Antibody Fv designs against a Coriobacteriia helix-turn-helix regulator

The target was a helix-turn-helix transcriptional regulator from Coriobacteriia, or possibly one domain of it.

Target sequence: MTNFKKAVGHRIRVARTDARMTQEDLAKASGVSPTGIVNIENGYSSPTLENAYKIAKAIGCTVNDLCGWGQR

Starting Fv, with heavy (H:) and light (L:) chains each numbered sequentially: VH: QVQLQESGPGLVKPSQTLSLTCTVSGGSISDDDASWSWIRQPPGKGLEWIGVINSNGYTKYSPSLKSRVSISWDTSKNQFSLKLSSVTPADTAVYYCARNDWLLGSWFIAYWGQGTMVTVSS VL: QSALTQPPSVSGTPGQSVTISCAGANNDPGLLNRLSWYQQLPGTAPKLMIYKVSNRPSGIPDRFSGSKSGNTASLTISGLQAEDEADYYCASRLRGGTTVFGTGTKLTVL

All structures and outcomes here were computed predictions, and none came from a laboratory measurement.

The first design changed the starting reference by H:D33L. In CDR-H1, H:Asp33 had formed a hydrogen bond with the target's Tyr53 and a salt bridge with its Lys57. The change was expected to weaken binding. Leucine only grazed Tyr53, and H:Trp102 lost contact with the target's Cys61. A hydrocarbon side chain could replace neither polar interaction, which probably explained the loss.

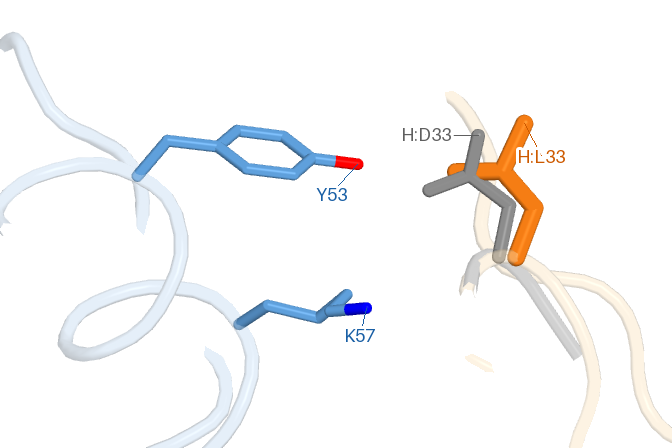
H:D33L beside the target's Tyr53 and Lys57, with the old side chain gray, the new one orange and target residues blue. Each close-up shows one of several predicted models, with close polar atoms joined by dashes; the text counts only contacts that most of the models share.

The next design combined H:D33L with H:N54P, H:G57Y and L:N33R. Besides the H:Asp33 contacts, H:Asn54 had hydrogen-bonded to the backbone of target Ala29, H:Gly57 had brushed target Lys28, and L:Asn33 had lacked a steady partner. With these changes, predicted affinity fell sharply. No reliable pose emerged. Removing polar anchors from two loops was a plausible cause, though the individual effects could not be separated.

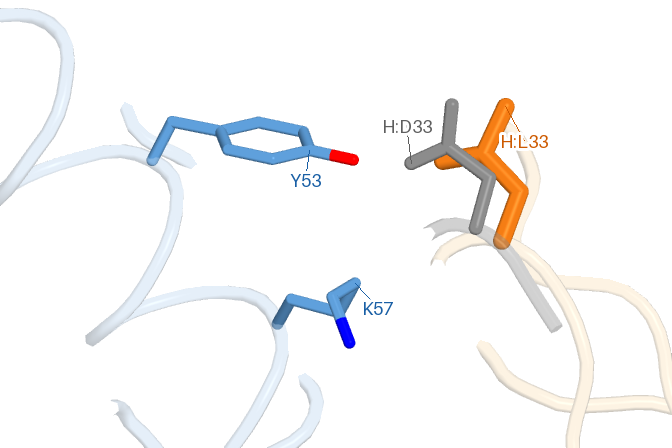
H:D33L with the target's Tyr53 and Lys57.

L:G96R replaced a CDR-L3 glycine that had barely reached the target's Asp18, Ala19 and Arg20. Modelled engagement of the target intensified, and this design became the reference. The arginine packed against Arg20 despite their like charges. H:Lys60 gained a hydrogen bond to the backbone of target Ala19, while L:Arg93 packed on target Gly60 and bonded to its backbone. The benefit may have come from this wider settling of the interface.

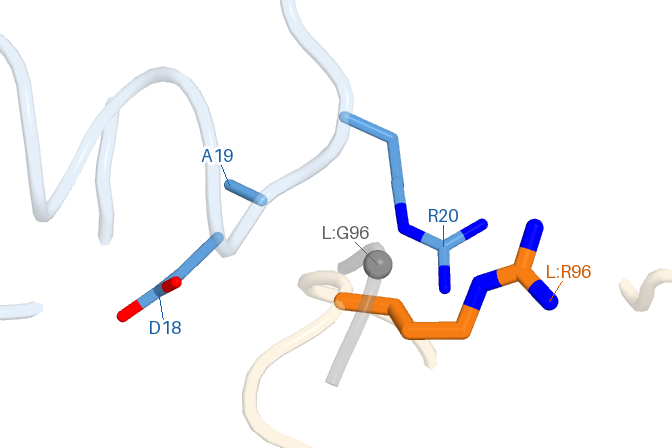
L:G96R with the target's Asp18, Ala19 and Arg20.

L:R96A then shortened the side chain that lay against target Arg20. In terms of predicted binding, it was neither a gain nor a loss, and the reference kept arginine. Alanine made only glancing contact with Asp18, Ala19 and Arg20. The long, charged side chain thus seemed dispensable, and simply replacing the flexible glycine may have been what helped.

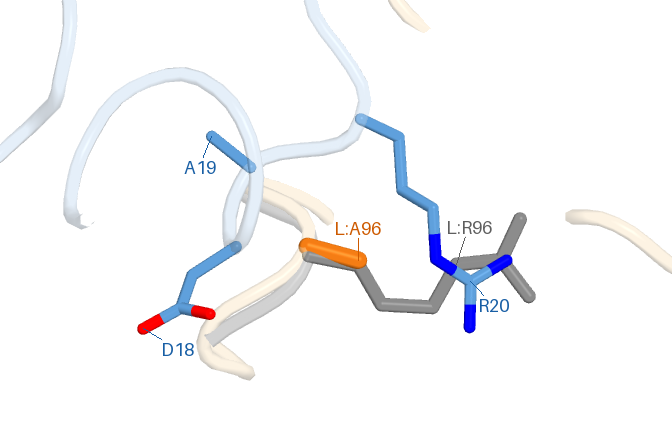
L:R96A with the target's Asp18, Ala19 and Arg20.

H:W107D altered a CDR-H3 tryptophan that had packed on target Lys57 and hydrogen-bonded to its backbone. With this change included, the binder was predicted to fall far short of the reference. Aspartate found no steady contact, and L:Arg93 moved from the target's Gly60 to the backbone of its Ala58. A negative charge was apparently no substitute for a broad ring lying against the lysine.

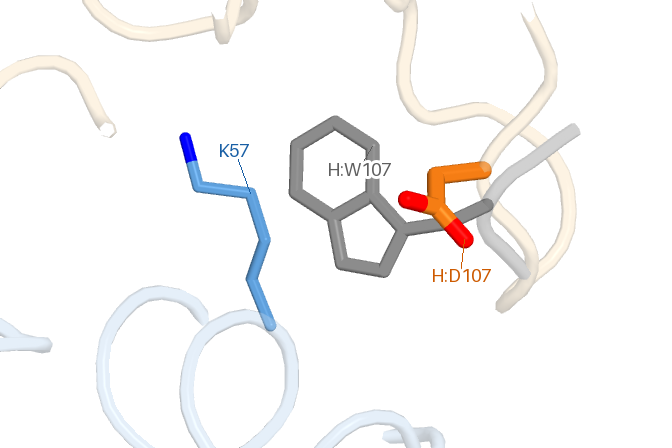
H:W107D with the target's Lys57.

H:W102G removed the other CDR-H3 tryptophan, which had rested on the target's Tyr53, Lys57 and Gly60. It was expected to weaken binding greatly. The complex could no longer be modelled with confidence, suggesting that this ring supplied central packing where the target's helix gave way to a loop.

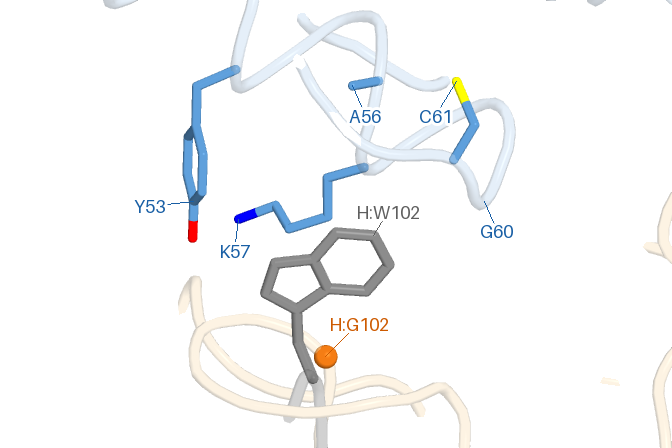
H:W102G laid onto the reference pose, with the target's Tyr53, Lys57, Gly60 and Cys61.

H:K60N and L:R93W came together. H:Lys60 had bonded to the backbone of target Ala19, and L:Arg93 had packed on and bonded to target Gly60, close to the like-charged Arg72. With this pair, affinity was predicted to decrease. Neither new residue held a steady contact. L:Arg95 and L:Arg96 gained contacts around the target's Ala19 and Arg20, but H:Tyr58 lost its packing on Met21 and H:Trp107 its bond to Lys57. The lost backbone bonds probably mattered, although neither change was tested alone.

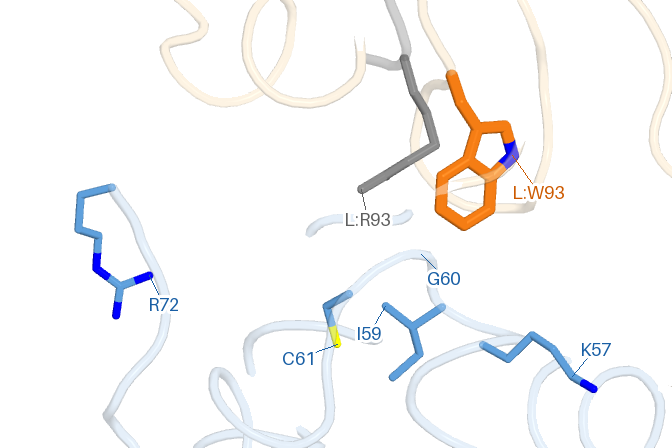
L:R93W with the target's Lys57, Ile59, Gly60, Cys61 and Arg72.

Another design carried H:S55Q, L:R34Y, L:R95K and L:R96G. H:Ser55 and L:Arg34 had made no steady contact, L:Arg95 had formed a salt bridge with target Asp18, and L:Arg96 had packed on target Arg20. Predicted engagement waned. The glutamine and tyrosine only skimmed the target, the lysine packed on Asp18 without the salt bridge, and the glycine bonded to Asp18 backbone to backbone. Either the lost charge pair or the return to glycine could have contributed.

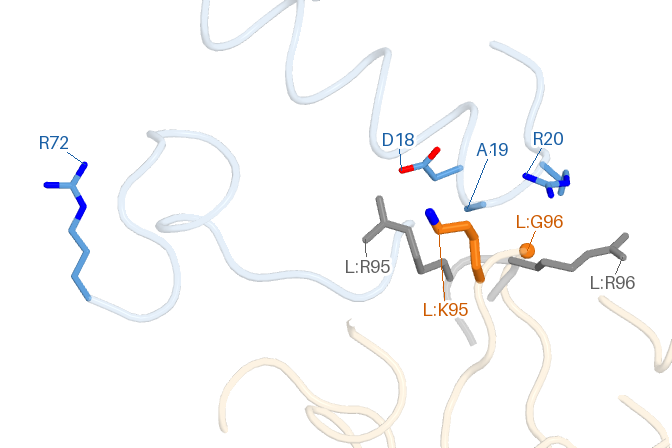
L:R96G and L:R95K with the target's Asp18, Ala19, Arg20 and Arg72.

H:W107N revisited the tryptophan that packed on and bonded to target Lys57. For modelled binding, it was a step backward from the reference. Asparagine made no steady contact, H:Lys60 let go of target Ala19, and L:Arg93 again traded target Gly60 for Ala58. The penalty was milder than with aspartate, but both results suggested that a small polar group could not stand in for the indole.

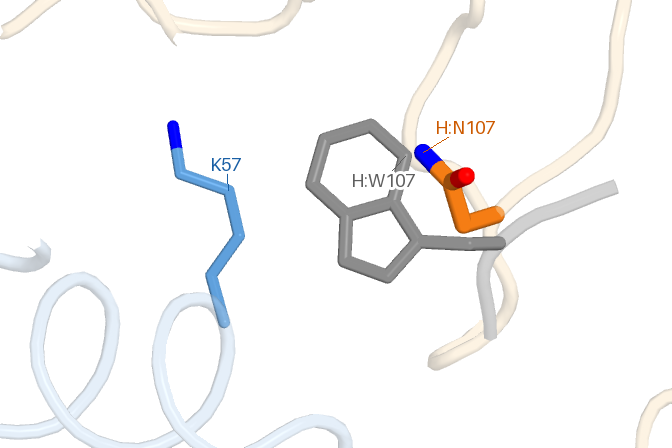
H:W107N with the target's Lys57.

H:G57I, H:W102K, L:R34Y and L:R96D were tried as a set. H:Gly57 had brushed target Lys28, H:Trp102 had covered Tyr53, Lys57 and Gly60, L:Arg34 had no steady partner, and L:Arg96 had lain against Arg20. A binder carrying them was predicted to underperform the reference badly. It yielded no dependable pose. Losing H:Trp102 was the likeliest cause, given the earlier glycine result, and a lysine there would also have faced the target's positive Lys57.

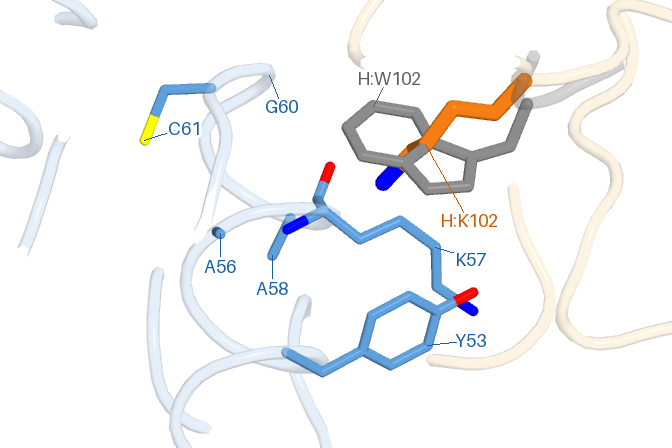
H:W102K laid onto the reference pose, with the target's Tyr53, Lys57, Gly60 and Cys61.

H:G105P replaced a CDR-H3 glycine in light contact with the target's Gly60, Cys61 and Thr62. It was expected to weaken binding substantially. Proline still grazed Gly60 and Thr62, but the pose shifted. H:Trp102 and L:Arg93 lost their packing and hydrogen bond, respectively, at Gly60, and H:Trp107 lost its bond to target Lys57. Proline's constrained backbone probably distorted the loop that presented both tryptophans.

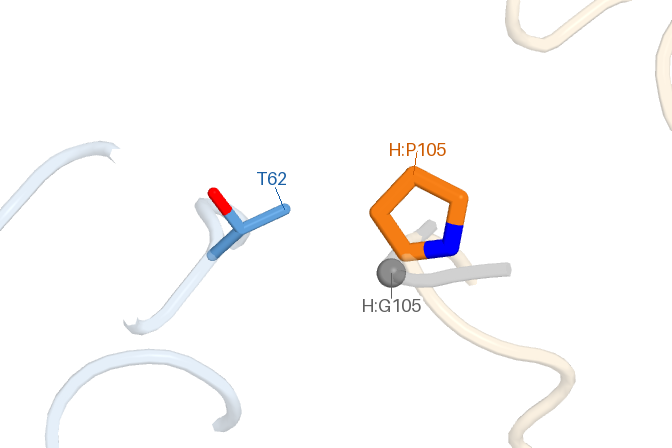
H:G105P with the target's Thr62.

H:L103G was paired with L:R96L. H:Leu103 had no steady target contact, while L:Arg96 had packed on target Arg20. With both changes, predicted affinity increased, and the design became the reference. The glycine stayed clear of the target, the leucine packed on Ala19 and Arg20, and L:Arg93 lost its bond to target Gly60. Leucine offered packing without charge repulsion, but extra freedom in CDR-H3 could equally have helped.

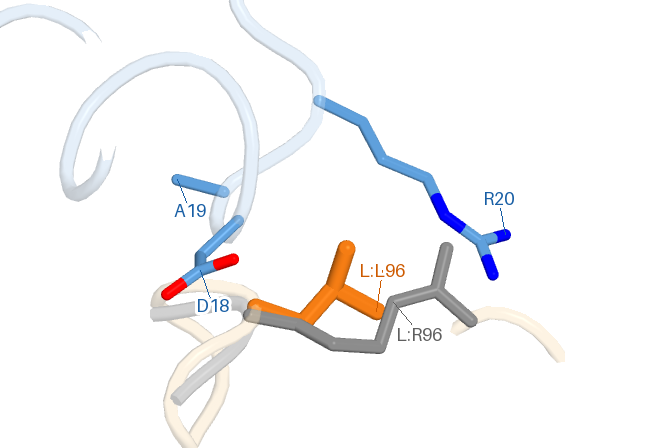
L:R96L with the target's Asp18, Ala19 and Arg20.

L:G97Q added a side chain at a CDR-L3 position that had no steady contact. Computed engagement by this variant declined. Glutamine packed on target Ala19 and bonded to the backbone of Ile59, while H:Lys60 and L:Leu96 both lost their hold on Ala19. With these neighbours, the new contacts apparently did not repay those they displaced.

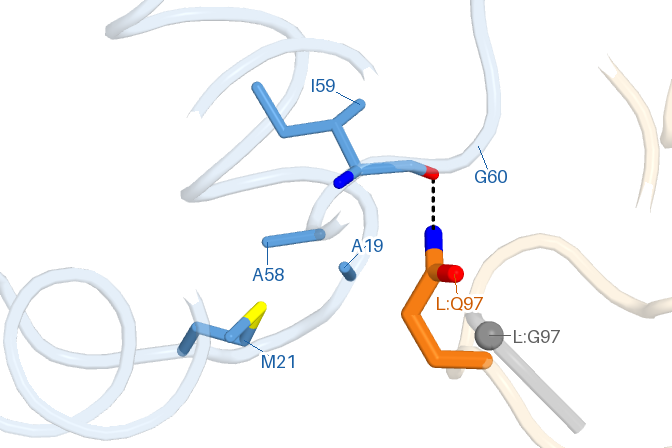
L:G97Q with the target's Ala19, Met21, Ala58, Ile59 and Gly60.

L:P29Q changed a CDR-L1 proline that had barely touched target Arg72. Predicted binding was about level with the reference, which was retained. Glutamine made no steady contact, so the proline's brush with the end of the target chain seemed to count for little.

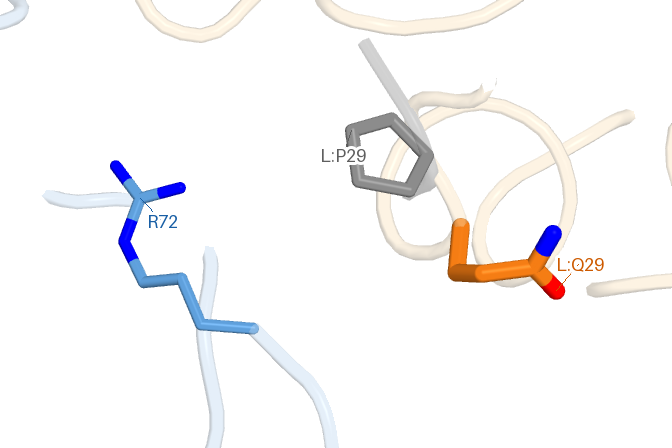
L:P29Q with the target's Arg72.

L:P29F put an aromatic ring in place of the same proline near target Arg72. With it, the binder was expected to trail the reference by a wide margin. Phenylalanine had no steady contact either. L:Arg34 gained a bond to the backbone of target Gly60, and L:Leu96 came off Ala19. These small shifts did not explain so large a loss, though the bulky ring may have disturbed the light-chain loops.

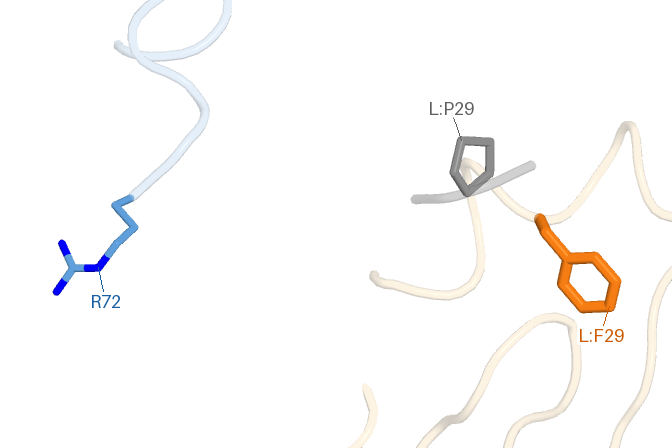
L:P29F with the target's Arg72.

H:W102F reduced the ring that packed on the target's Tyr53, Lys57, Gly60 and Cys61. It was expected to leave binding about as it was, and tryptophan stayed in the reference. Phenylalanine kept the packing except at Cys61. Set against the glycine and lysine designs, this suggested a need for an aromatic face, though not specifically an indole.

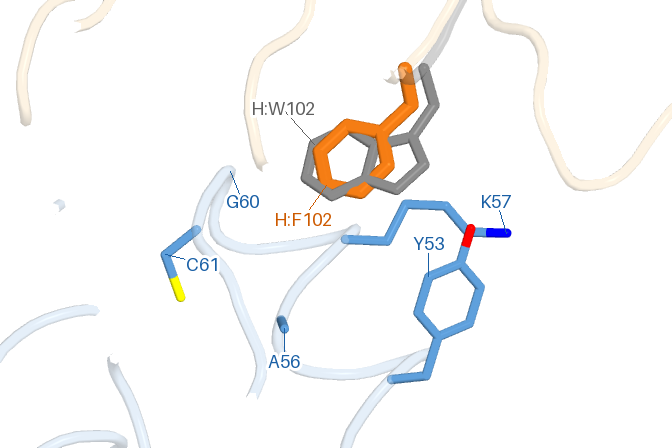
H:W102F with the target's Tyr53, Lys57, Gly60 and Cys61.

H:G57D, L:P29Y, L:R93Y and L:R95N were introduced together. H:Gly57 had brushed target Lys28 and L:Pro29 target Arg72. In this reference, L:Arg93 had bonded to the backbones of Ala58 and Ile59, and L:Arg95 had only grazed Asp18 and Ala19. With this set, predicted affinity dropped steeply. The aspartate barely reached Lys28, L:Tyr29 had no steady partner, L:Tyr93 merely skimmed the target, and the asparagine packed on Ile59. L:Arg34 bonded to target Gly60, and L:Leu96 left Arg20. The lost backbone bonds and another aromatic at L:29 were both plausible causes.

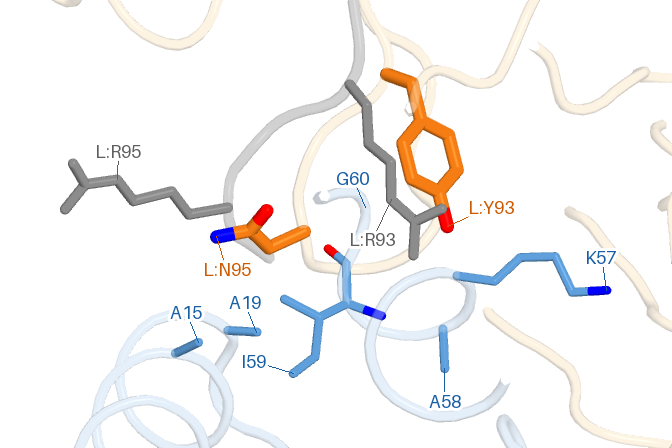
L:R95N and L:R93Y, with the old binder laid onto the new pose, beside the target's Ala19, Lys57, Ala58, Ile59 and Gly60.

A further design combined H:Y58F, L:L96R, L:G97Q and L:T98I. H:Tyr58 had packed on the target's Met21, Asp25, Lys28 and Ala29, and L:Leu96 on Ala19 and Arg20, while L:Gly97 and L:Thr98 had no steady contacts. Modelled engagement strengthened, making this the new reference. Phenylalanine preserved the tyrosine's packing, and isoleucine stayed off the target. L:Arg96 now lay on Ile59, Gly60 and Cys61, while L:Gln97 packed on Ala19 and Met21 and bonded to the backbones of Ala58 and Ile59. L:Arg95 packed on the like-charged Arg20, and H:Asn56 regained a backbone bond to Lys28, though H:Lys60 released Ala19. Since L:G97Q alone had lowered predicted binding, the gain may have depended on CDR-L3 rearranging as a whole.

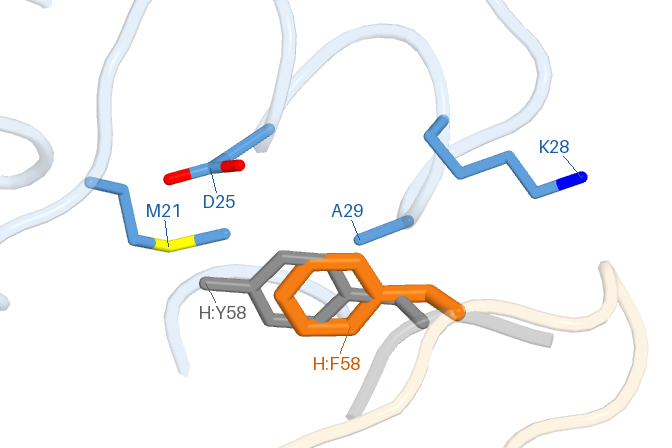
H:Y58F with the target's Met21, Asp25, Lys28 and Ala29.

That design was the best overall, with a confidently modelled interface and far better predicted binding than the start. It carried H:Y58F, H:L103G, L:G96R, L:G97Q and L:T98I.

Final sequence: VH: QVQLQESGPGLVKPSQTLSLTCTVSGGSISDDDASWSWIRQPPGKGLEWIGVINSNGFTKYSPSLKSRVSISWDTSKNQFSLKLSSVTPADTAVYYCARNDWGLGSWFIAYWGQGTMVTVSS VL: QSALTQPPSVSGTPGQSVTISCAGANNDPGLLNRLSWYQQLPGTAPKLMIYKVSNRPSGIPDRFSGSKSGNTASLTISGLQAEDEADYYCASRLRRQITVFGTGTKLTVL

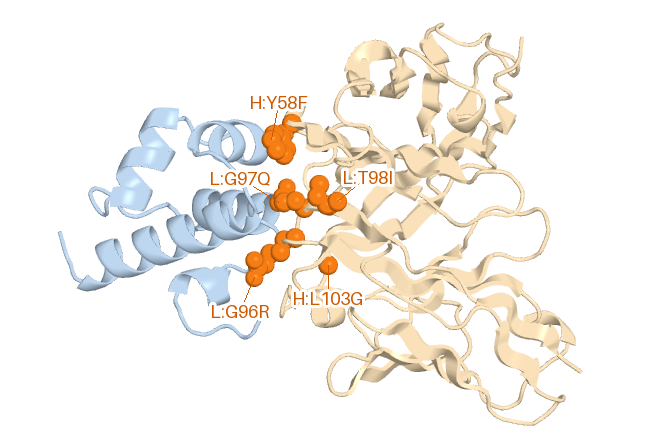
The final complex, with the target pale blue, the binder pale orange and side chains that differ from the start as orange spheres.

The predictions favored a binder centered on the target's Tyr53, Lys57 and Gly60, with an acidic side chain at H:33, tryptophan or phenylalanine at H:102, and tryptophan at H:107. H:Gly105 appeared to preserve the shape of the loop between those rings. Near the target's Lys28 and Ala29, the best design kept hydrogen bonds from H:Asn54 and H:Asn56 and an aromatic at H:58 that needed no hydroxyl. In CDR-L3, the predictions favored arginine, alanine or leucine over glycine at L:96, and glutamine at L:97 only with the accompanying changes. Keeping L:Arg93 and L:Arg95 looked safer, although neither was changed alone. They disfavored leucine at H:33, loss of the aromatic at H:102, small polar residues at H:107, proline at H:105 and a bulky aromatic at L:29.